# Mutating an antibody Fv against Na(+)-translocating NADH-quinone reductase subunit B

The target is Na(+)-translocating NADH-quinone reductase subunit B from Gammaproteobacteria.

Target sequence: MIKFLMSSIAKQPISIDKLEVQSFEMNVYLVKLHTLHSAGFVYDKNDRPMRFHNSQQVRDAFEQCDVKEAVMVHDSPYDEMVGNPNKAEQSTEMPFSMQQPY

Starting Fv, with each chain numbered sequentially: VH: EVQLVESGAEVKKPGSSVKVSCKASGGDFKYYAISWVRQAPGQGLEWMGRIIPFTEVTRYAQKFQGRVTITADESTSTAYMELSSLRSEDTAVYYCARIIDDPSKFVLAYWGQGTTVTVSS VL: QSALTQPASVSGSLGQSVTISCTGTSSNIGGYDSVSWYQQHPGKAPNLMIYDSKRASGVSNRFSGSKSGNTASLTISGLQAEDEADYYCSSPDNRKDLVFGGGTKLTVL

Predicted complex (target, then binder):
């Protein structure tokens, strides 16, 4: 997977085939992008996965991008019952609205 | 309490640029949009654009597109507005303002004191 | 031309009530629940008074806001001398810009 720099996306909006909002803990989300040729997480300028704290921050960050599909991705119910042993085994996707509430 | 403190007054010639700063304190700078709003003498308020500091995503009013650049520096909790190709009608007070804490509202809750920019030939 | 229409001036006597109107379209006021009202005294920055018909922190309950269709209203009851100021309405629009009314000068008689 590649790294998507948020500062680069802010300067030059991109086409996004799928945007995944990944919930890891209470009020902490990471964003994974799928483009035509690439997939990866959004990173800050300190080379760390960018932490979003609510859905609106995600919508605002990508409002100028062409997002064809967006989903909220939870780790499987298994993670919540026994801890967080493996995110690659099962994920539950739910639609995520990119529509602004204001 | 969130407070915004702007840089001092500027006198500029037509055709030059101005860069106004806005230092925030008392809040979480990086997650909240900072807007710039100007007011010409005896006139109303005019929104110029905004930045969301932690993503650096900007939006500019159509009137200023191509002349305005809004930036932010998280390390100093400071936003900047640069207006280029100045004209006499750009003479105004320039305010920075931070969005209200409720992320579902586009409302300017905290305002700087304003920076007077005078453009004279 | 302001995107939102306000009367240029309104007046009222001490202790009375006044209402300031703000008319837009379905592309701004009619489409969003983010109408805000700002008070500005001469030489001062604007101050948020009302948003989405709620009072901002520290604002007197003499100030109230409402909205019906494309028109928002600011009502000030029990007028006091210090209420004499300029008042601006604002709303996001369908371009995600923030638009302002032209302002209303309130005179307290």
């Amino acid at each position: 997977m590649i790294k998507f720099l948020m500062s680069s996306i802010a300067k030059q909006p991109i086409s996004i085939d799928k945007l995944e909002v990944q919930s890891f803990e209470m009020n902490v989300y990471l964003v994974k992008l799928h483009t035509l040729h690439s997939a990866g997480f959004v990173y800050d300028k300190n080379d760390r996965p960018m932490r979003f704290h609510n859905s609106q921050q995600v919508r605002d960050a990508f409002e100028q991008c062409d997002v064809k599909e967006a989903v909220m991705v939870h780790d499987s119910p298994y993670d919540e019952m026994v801890g967080n042993p493996n995110k690659a085994e099962q994920s539950t996707e739910m639609p995520f609205s990119m529509q602004q509430p204001y | 309490e969130v407070q915004l403190v702007e840089s001092g007054a500027e006198v500029k010639k037509p055709g030059s640029s101005v860069k106004v700063s806005c230092k925030a304190s008392g809040g979480d700078f990086k997650y909240y949009a900072i807007s710039w709003v100007r007011q010409a003498p005896g006139q109303g308020l005019e929104w110029m654009g905004r930045i969301i500091p932690f993503t650096e995503v900007t939006r500019y009013a159509q009137k200023f597109q191509g002349r305005v650049t809004i930036t932010a520096d998280e390390s100093t909790s400071t936003a900047y507005m640069e207006l280029s190709s100045l004209r006499s009608e750009d003479t105004a007070v320039y305010y920075c303002a931070r969005i209200i804490d409720d992320p579902s509202k586009f409302v300017l809750a905290y305002w700087g004191q304003g920076t007077t920019v005078t453009v004279s030939s | 031309q302001s995107a939102l229409t306000q009367p240029a001036s309104v007046s009222g006597s001490l202790g009375q009530s006044v209402t300031i109107s703000c008319t837009g379209t379905s592309s701004n006021i009619g489409g969003y629940d983010s109408v805000s009202w700002y008070q500005q005294h001469p030489g001062k920055a604007p101050n948020l008074m009302i948003y989405d018909s709620k009072r901002a922190s520290g604002v007197s309950n003499r100030f109230s806001g409402s909205k019906s269709g494309n028109t928002a209203s600011l009502t000030i009851s029990g007028l006091q001398a210090e209420d004499e100021a300029d008042y601006y309405c604002s709303s996001p629009d369908n371009r995600k810009d923030l638009v302002f009314g032209g302002g209303t000068k309130l005179t307290v008689l």

Nothing here is measured in a lab: every structure and every outcome is a computed prediction.

## Round 1: heavy-chain Glu56

The first mutation is glycine in place of heavy-chain Glu56, a CDR-H2 residue that forms a salt bridge with target Lys45. According to the prediction, this makes the binder much worse at holding the target.

No reliable bound structure emerges. Glycine removes the charge pair and loosens the backbone, and either could explain the loss.

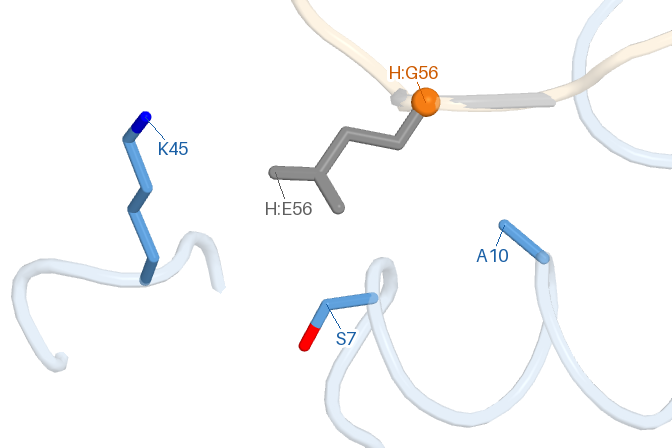
Glycine (orange) in place of heavy-chain Glu56 (gray), with target Ser7, Ala10 and Lys45 in blue. Here and below, any dashes link polar atoms that lie close in one sampled model; the description keeps to bonds found in a majority of the models.

## Round 2: heavy-chain Thr58 and light-chain Tyr32

Glutamate goes in place of heavy-chain Thr58, which has a backbone hydrogen bond with target Gln64, and phenylalanine in place of light-chain Tyr32, which rests against target Tyr102. In this variant, the predicted interaction is greatly weakened.

The binding mode becomes uncertain. A new charge in CDR-H2 or the missing tyrosine hydroxyl could be responsible.

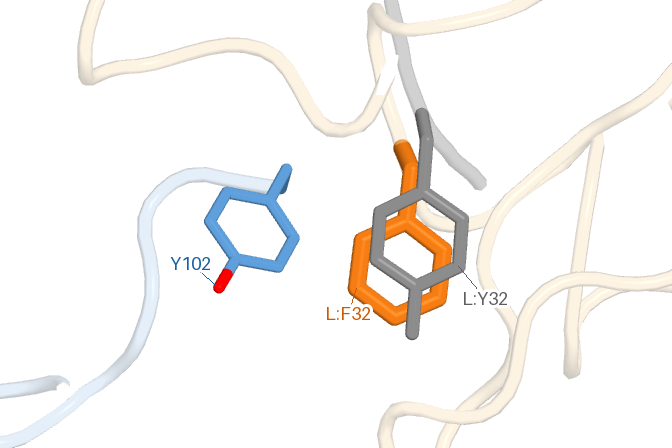
Phenylalanine in place of light-chain Tyr32, with target Tyr102.

## Round 3: heavy-chain Phe54 and Thr55

Isoleucine goes in place of both heavy-chain Phe54, which lies against target Met50, Phe52 and Gln57, and heavy-chain Thr55, which touches target Met6 and Ala61. In this model, the pair appears to leave the binder far worse at binding.

The Fv cannot be placed with confidence. Both new side chains are hydrophobic, so this patch seems to need a particular shape as well.

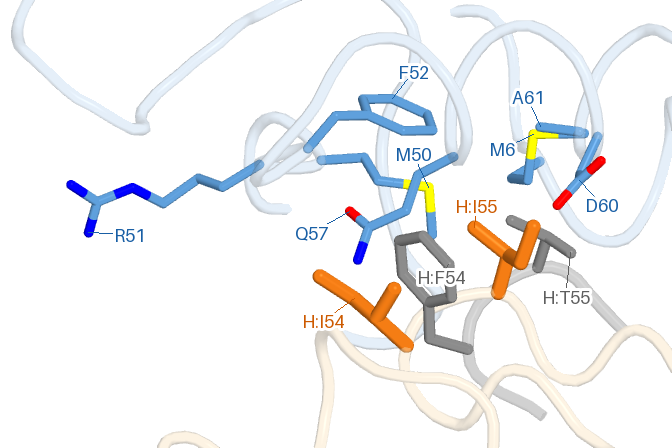
Isoleucines in place of heavy-chain Phe54 and Thr55, with target residues including Met6, Met50, Phe52 and Gln57.

## Round 4: heavy-chain Ile99 and Ile100

This round puts serine in place of heavy-chain Ile99 and glycine in place of heavy-chain Ile100. Neither CDR-H3 residue consistently touches the target. Carrying both mutations, the binder is predicted to bind better than the running best, so far the starting design, and both are kept.

The new residues make no steady contact either, so their contacts do not explain the gain. Less bulk at the base of CDR-H3 may let the loop settle differently.

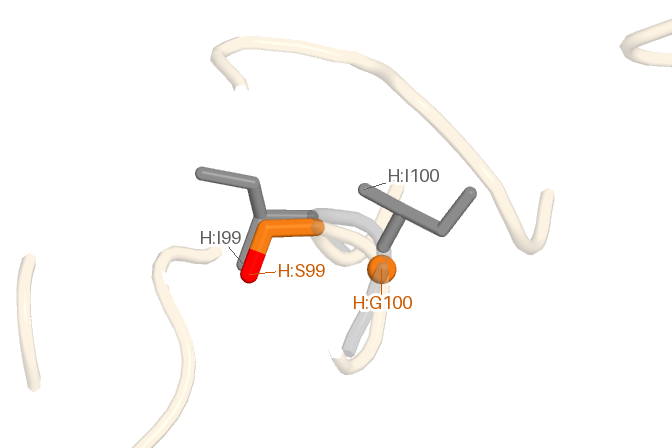
Serine and glycine in place of heavy-chain Ile99 and Ile100, with no target residue near enough to draw.

## Round 5: heavy-chain Glu56 and Phe106

Aspartate goes in place of heavy-chain Glu56, the partner of target Lys45, and methionine in place of heavy-chain Phe106, which leans on target Tyr102. The likely effect is that modelled binding gets much weaker.

There is no dependable pose to inspect. Aspartate keeps the charge but is one methylene shorter and may fall short of the lysine, while methionine gives up an aromatic contact. Either could matter.

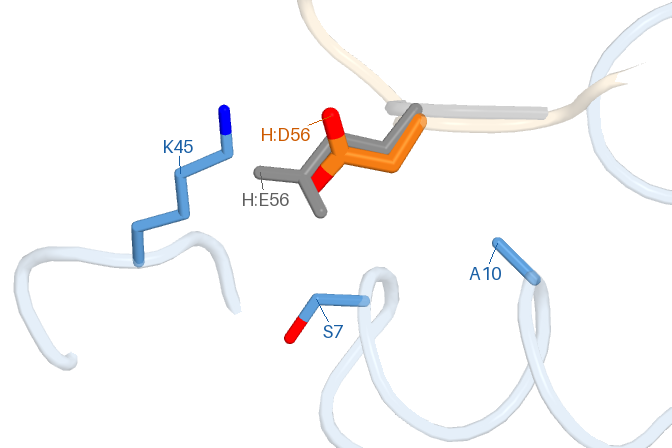
Aspartate in place of heavy-chain Glu56, with target Ser7, Ala10 and Lys45.

## Round 6: heavy-chain Glu56 and light-chain Ser34

Aspartate again goes in place of heavy-chain Glu56, opposite target Lys45, now with threonine in place of light-chain Ser34, which grazes target Tyr102. With these mutations, predicted affinity drops sharply.

The pose is again unresolved. Aspartate is common to this round and the previous one, which points toward side-chain reach, though it is not isolated in either.

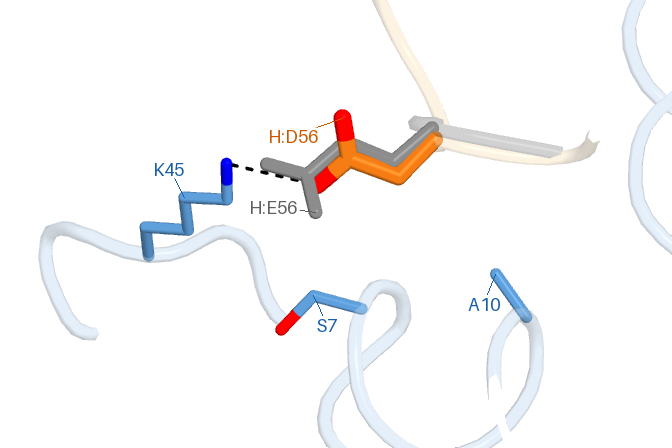
Aspartate in place of heavy-chain Glu56, near target Ser7, Ala10 and Lys45.

## Round 7: heavy-chain Phe54

The only mutation is isoleucine in place of heavy-chain Phe54, the ring against target Met50, Phe52 and Gln57. According to the prediction, it makes the binder far worse at holding the target.

The model finds no convincing complex. A short, beta-branched side chain probably cannot cover the surface that a flat ring does. This mutation could be enough to account for round 3.

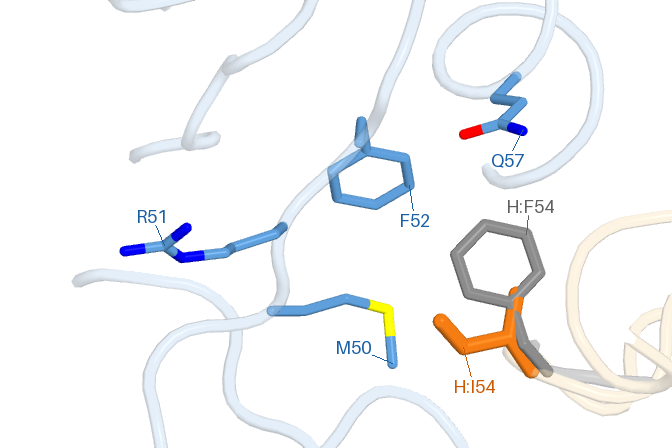
Isoleucine in place of heavy-chain Phe54, with target Met50, Arg51, Phe52 and Gln57.

## Round 8: heavy-chain Phe54 and Ser104

Glutamine goes in place of heavy-chain Phe54, on that same patch, and valine in place of heavy-chain Ser104, which touches target Pro101 in the running best. In this variant, the computed interaction is severely weakened.

New contacts cannot be assigned. A polar amide is plausibly a poor match for target Met50 and Phe52, although the valine may also contribute.

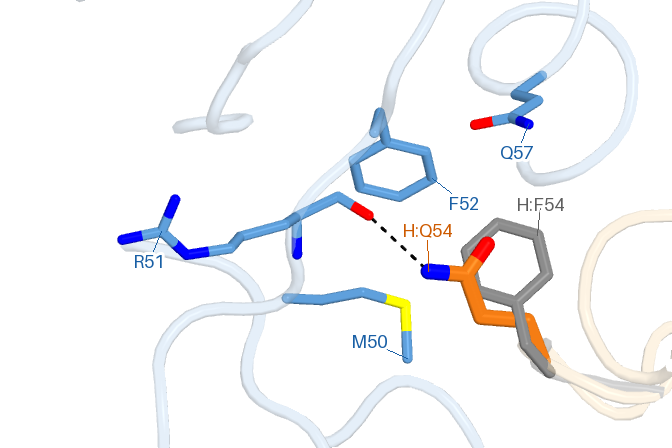
Glutamine in place of heavy-chain Phe54, with target Met50, Arg51, Phe52 and Gln57.

## Round 9: heavy-chain Thr55

Next is asparagine in place of heavy-chain Thr55, which sits against Met6 and Ala61, both in target helices. In this model, the mutation appears to leave the binder much worse at binding.

No trustworthy pose remains. Asparagine is similar in size but more polar and lacks threonine's methyl group, so it probably suits these nonpolar neighbours less well.

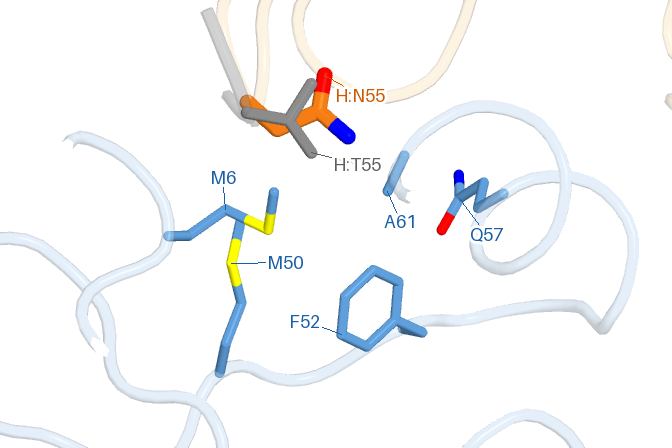
Asparagine in place of heavy-chain Thr55, with target residues including Met6, Phe52 and Ala61.

## Round 10: heavy-chain Phe54

Leucine goes in place of heavy-chain Phe54, against target Met50, Phe52 and Gln57. Carrying it, the binder is predicted to bind worse than the running best, though the loss is smaller than with isoleucine.

Leucine only brushes target Met50, Arg51, Phe52 and Gln57. Branching one carbon farther out, it may mimic phenylalanine better than isoleucine does while still underfilling the site.

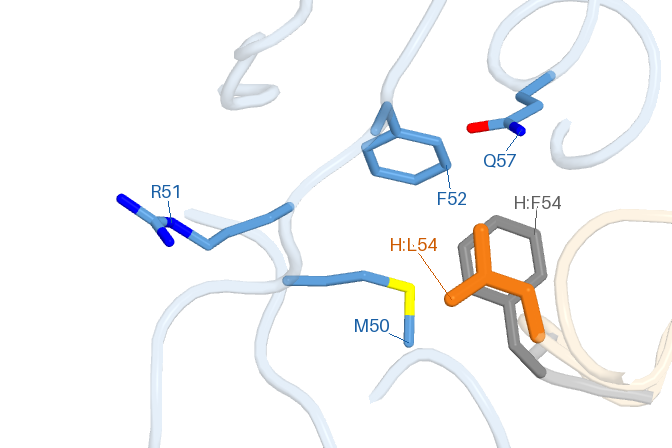
Leucine in place of heavy-chain Phe54, with target Met50, Arg51, Phe52 and Gln57.

## Round 11: heavy-chain Tyr31 and Val57

Phenylalanine goes in place of heavy-chain Tyr31, which lies against target His53 and hydrogen bonds to it, and alanine in place of heavy-chain Val57, which contacts target Ala10 and Ala61. The expected effect is that binding gets much weaker.

The complex is too uncertain to read. One mutation removes a hydrogen-bonding hydroxyl and the other may leave a gap beside two small target residues, but their effects cannot be separated.

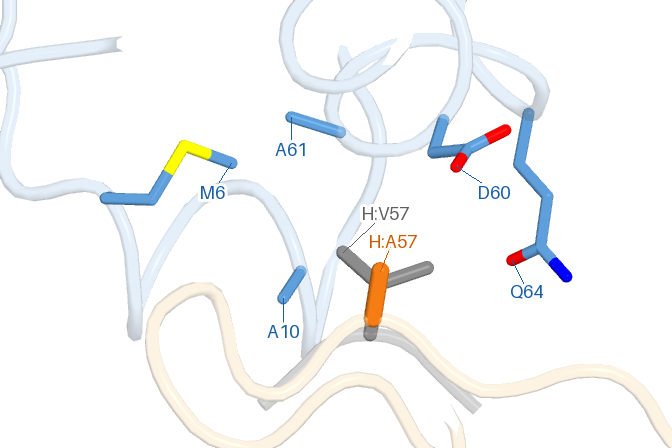
Alanine in place of heavy-chain Val57, with target residues including Ala10 and Ala61.

## Round 12: heavy-chain Phe106 and light-chain Lys96

Glycine goes in place of heavy-chain Phe106, beside target Tyr102, and tyrosine in place of light-chain Lys96, which touches target Gln100. With this pair, affinity is predicted to fall steeply.

The model settles on no clear arrangement. Glycine may leave a cavity and loosen CDR-H3, or the tyrosine ring may fit poorly in the space of a flexible lysine.

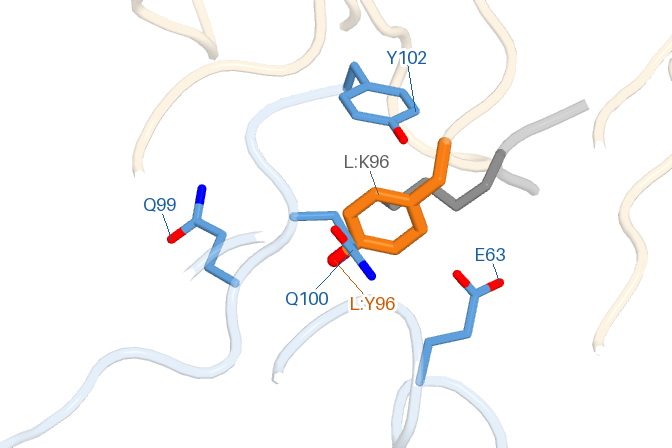
Tyrosine in place of light-chain Lys96, with target Glu63, Gln99, Gln100 and Tyr102.

## Round 13: heavy-chain Arg59 and Ser104

This round puts leucine in place of heavy-chain Arg59, salt-bridged to target Glu63, and methionine in place of heavy-chain Ser104, next to target Pro101. According to the prediction, they make the binder much worse at holding the target.

No pose is well supported. Losing a positive charge near an acidic residue could be the cause, as could crowding by the longer methionine.

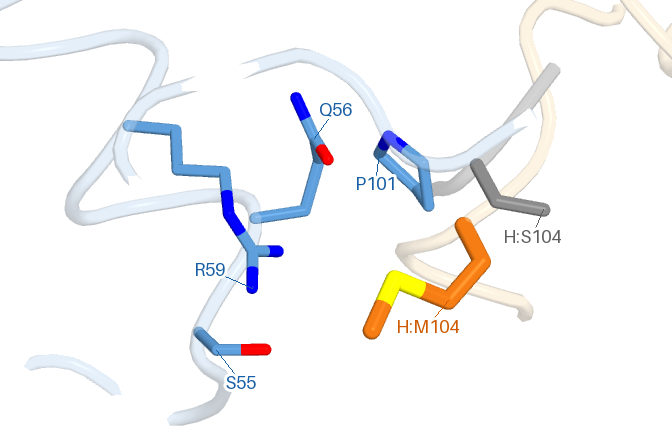
Methionine in place of heavy-chain Ser104, with the target's Ser55, Gln56, Arg59 and Pro101.

## Round 14: heavy-chain Ile52 and light-chain Asp93

Valine goes in place of heavy-chain Ile52, which presses against target Asp60, and threonine in place of light-chain Asp93, which has no lasting target contact. In this variant, the predicted interaction is strengthened, and both mutations join the running best.

Neither new residue steadily touches the target, so no new contact of theirs explains the gain. Valine may give the charged target Asp60 more room, or removing a negative charge may help near an acidic patch.

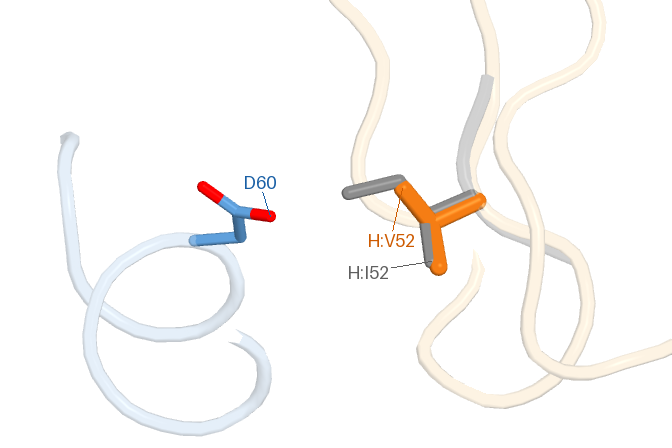
Valine in place of heavy-chain Ile52, with target Asp60.

## Round 15: heavy-chain Thr55 and Ser104

Proline goes in place of heavy-chain Thr55, against target Met6 and Ala61, and phenylalanine in place of heavy-chain Ser104, against target Pro101. In this model, they appear to leave the binder far worse at binding.

The variant has no reliable pose of its own. Proline restricts the backbone and may distort CDR-H2, while phenylalanine may be too large for the serine's space.

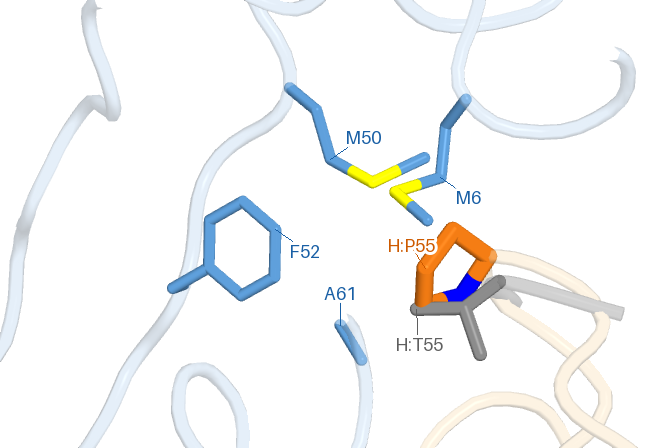
Proline in place of heavy-chain Thr55, overlaid on the earlier design's pose, with target Met6, Met50, Phe52 and Ala61.

## Round 16: heavy-chain Tyr31 and Glu56

Here we have phenylalanine in place of heavy-chain Tyr31, hydrogen bonded to target His53, and aspartate in place of heavy-chain Glu56, paired with target Lys45. Carrying both, the binder is expected to bind much worse than the running best.

Its placement is uncertain. Both mutations look conservative, yet each may compromise a polar contact that depends on exact geometry.

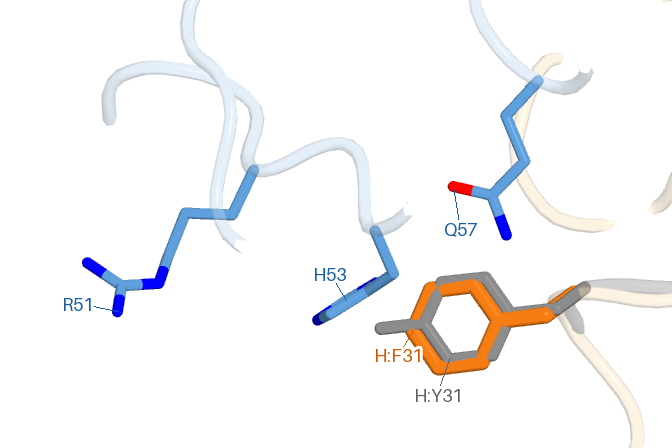
Phenylalanine in place of heavy-chain Tyr31, with target Arg51, His53 and Gln57.

## Round 17: heavy-chain Phe54 and Ser104

Leucine goes in place of heavy-chain Phe54, over target Met50, Phe52 and Gln57, and alanine in place of heavy-chain Ser104, beside target Pro101. The likely effect is that computed binding gets much weaker.

Leucine keeps only the contact with target Met50, and alanine just skims target Gln56, Pro101 and Tyr102. The loss exceeds that of round 10, hinting that the serine matters, but the running best has also changed since then.

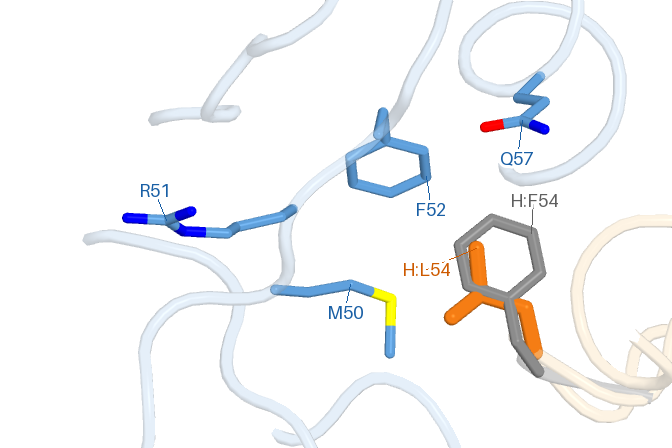
Leucine in place of heavy-chain Phe54, near target Met50, Arg51, Phe52 and Gln57.

## Round 18: heavy-chain Pro103

Glycine goes in place of heavy-chain Pro103, a CDR-H3 residue resting on target Gln56. With this mutation, affinity is predicted to increase, and it is kept.

Glycine makes no steady contact, but heavy-chain Lys105 now lies against target Asp60 and forms salt bridges with target Asp60 and Glu63. In exchange, heavy-chain Arg59 loses its bridge to target Glu63, heavy-chain Ser104 leaves target Pro101, and light-chain Pro92 leaves target Tyr102. Removing the rigid proline probably lets the loop turn its lysine toward the acidic pair.

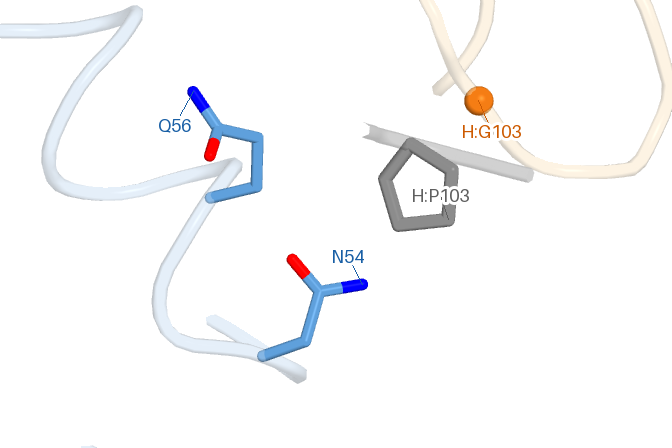
Glycine in place of heavy-chain Pro103, with target Asn54 and Gln56.

## The best design and what the target wants

The best design comes from round 18 and is predicted to bind far better than the start. It carries heavy-chain Val52, Ser99, Gly100 and Gly103, plus light-chain Thr93.

Final sequence: VH: EVQLVESGAEVKKPGSSVKVSCKASGGDFKYYAISWVRQAPGQGLEWMGRIVPFTEVTRYAQKFQGRVTITADESTSTAYMELSSLRSEDTAVYYCARSGDDGSKFVLAYWGQGTTVTVSS VL: QSALTQPASVSGSLGQSVTISCTGTSSNIGGYDSVSWYQQHPGKAPNLMIYDSKRASGVSNRFSGSKSGNTASLTISGLQAEDEADYYCSSPTNRKDLVFGGGTKLTVL

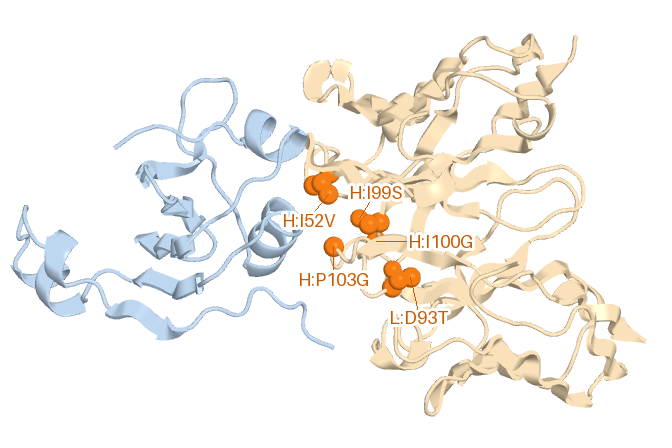
The whole final complex, with the target pale blue, the binder pale orange and side chains that differ from the start as orange spheres.

The predictions favor keeping the core CDR-H2 contacts. The clearest cases, each backed by a single mutation, are an aromatic ring at heavy-chain Phe54 for target Met50, Phe52 and Gln57, a small methyl-bearing residue at heavy-chain Thr55 for target Met6, and an acid at heavy-chain Glu56 for target Lys45. Glutamate's length probably matters too, though aspartate appears only in pairs.

Paired mutations give weaker support for keeping heavy-chain Tyr31, with its hydroxyl, at target His53, heavy-chain Val57 against target Ala10 and Ala61, and heavy-chain Thr58 at target Gln64.

Around target Asp60 and Glu63, the predictions favor positive charge. In the final model, heavy-chain Lys105 bridges to both, while heavy-chain Arg50 pairs with target Glu63 and light-chain Lys96 lies against it. Light-chain Asp33 supplies the contact with target Tyr102.

The predictions disfavor aliphatic stand-ins for heavy-chain Phe54, asparagine in place of heavy-chain Thr55 and shortening heavy-chain Glu56. Every variant that changes heavy-chain Ser104 also loses, but always alongside another suspect mutation. The predicted gains all come from smaller or similar-sized residues that end up without steady target contact, which suggests leaving the anchors alone and adjusting the loops around them.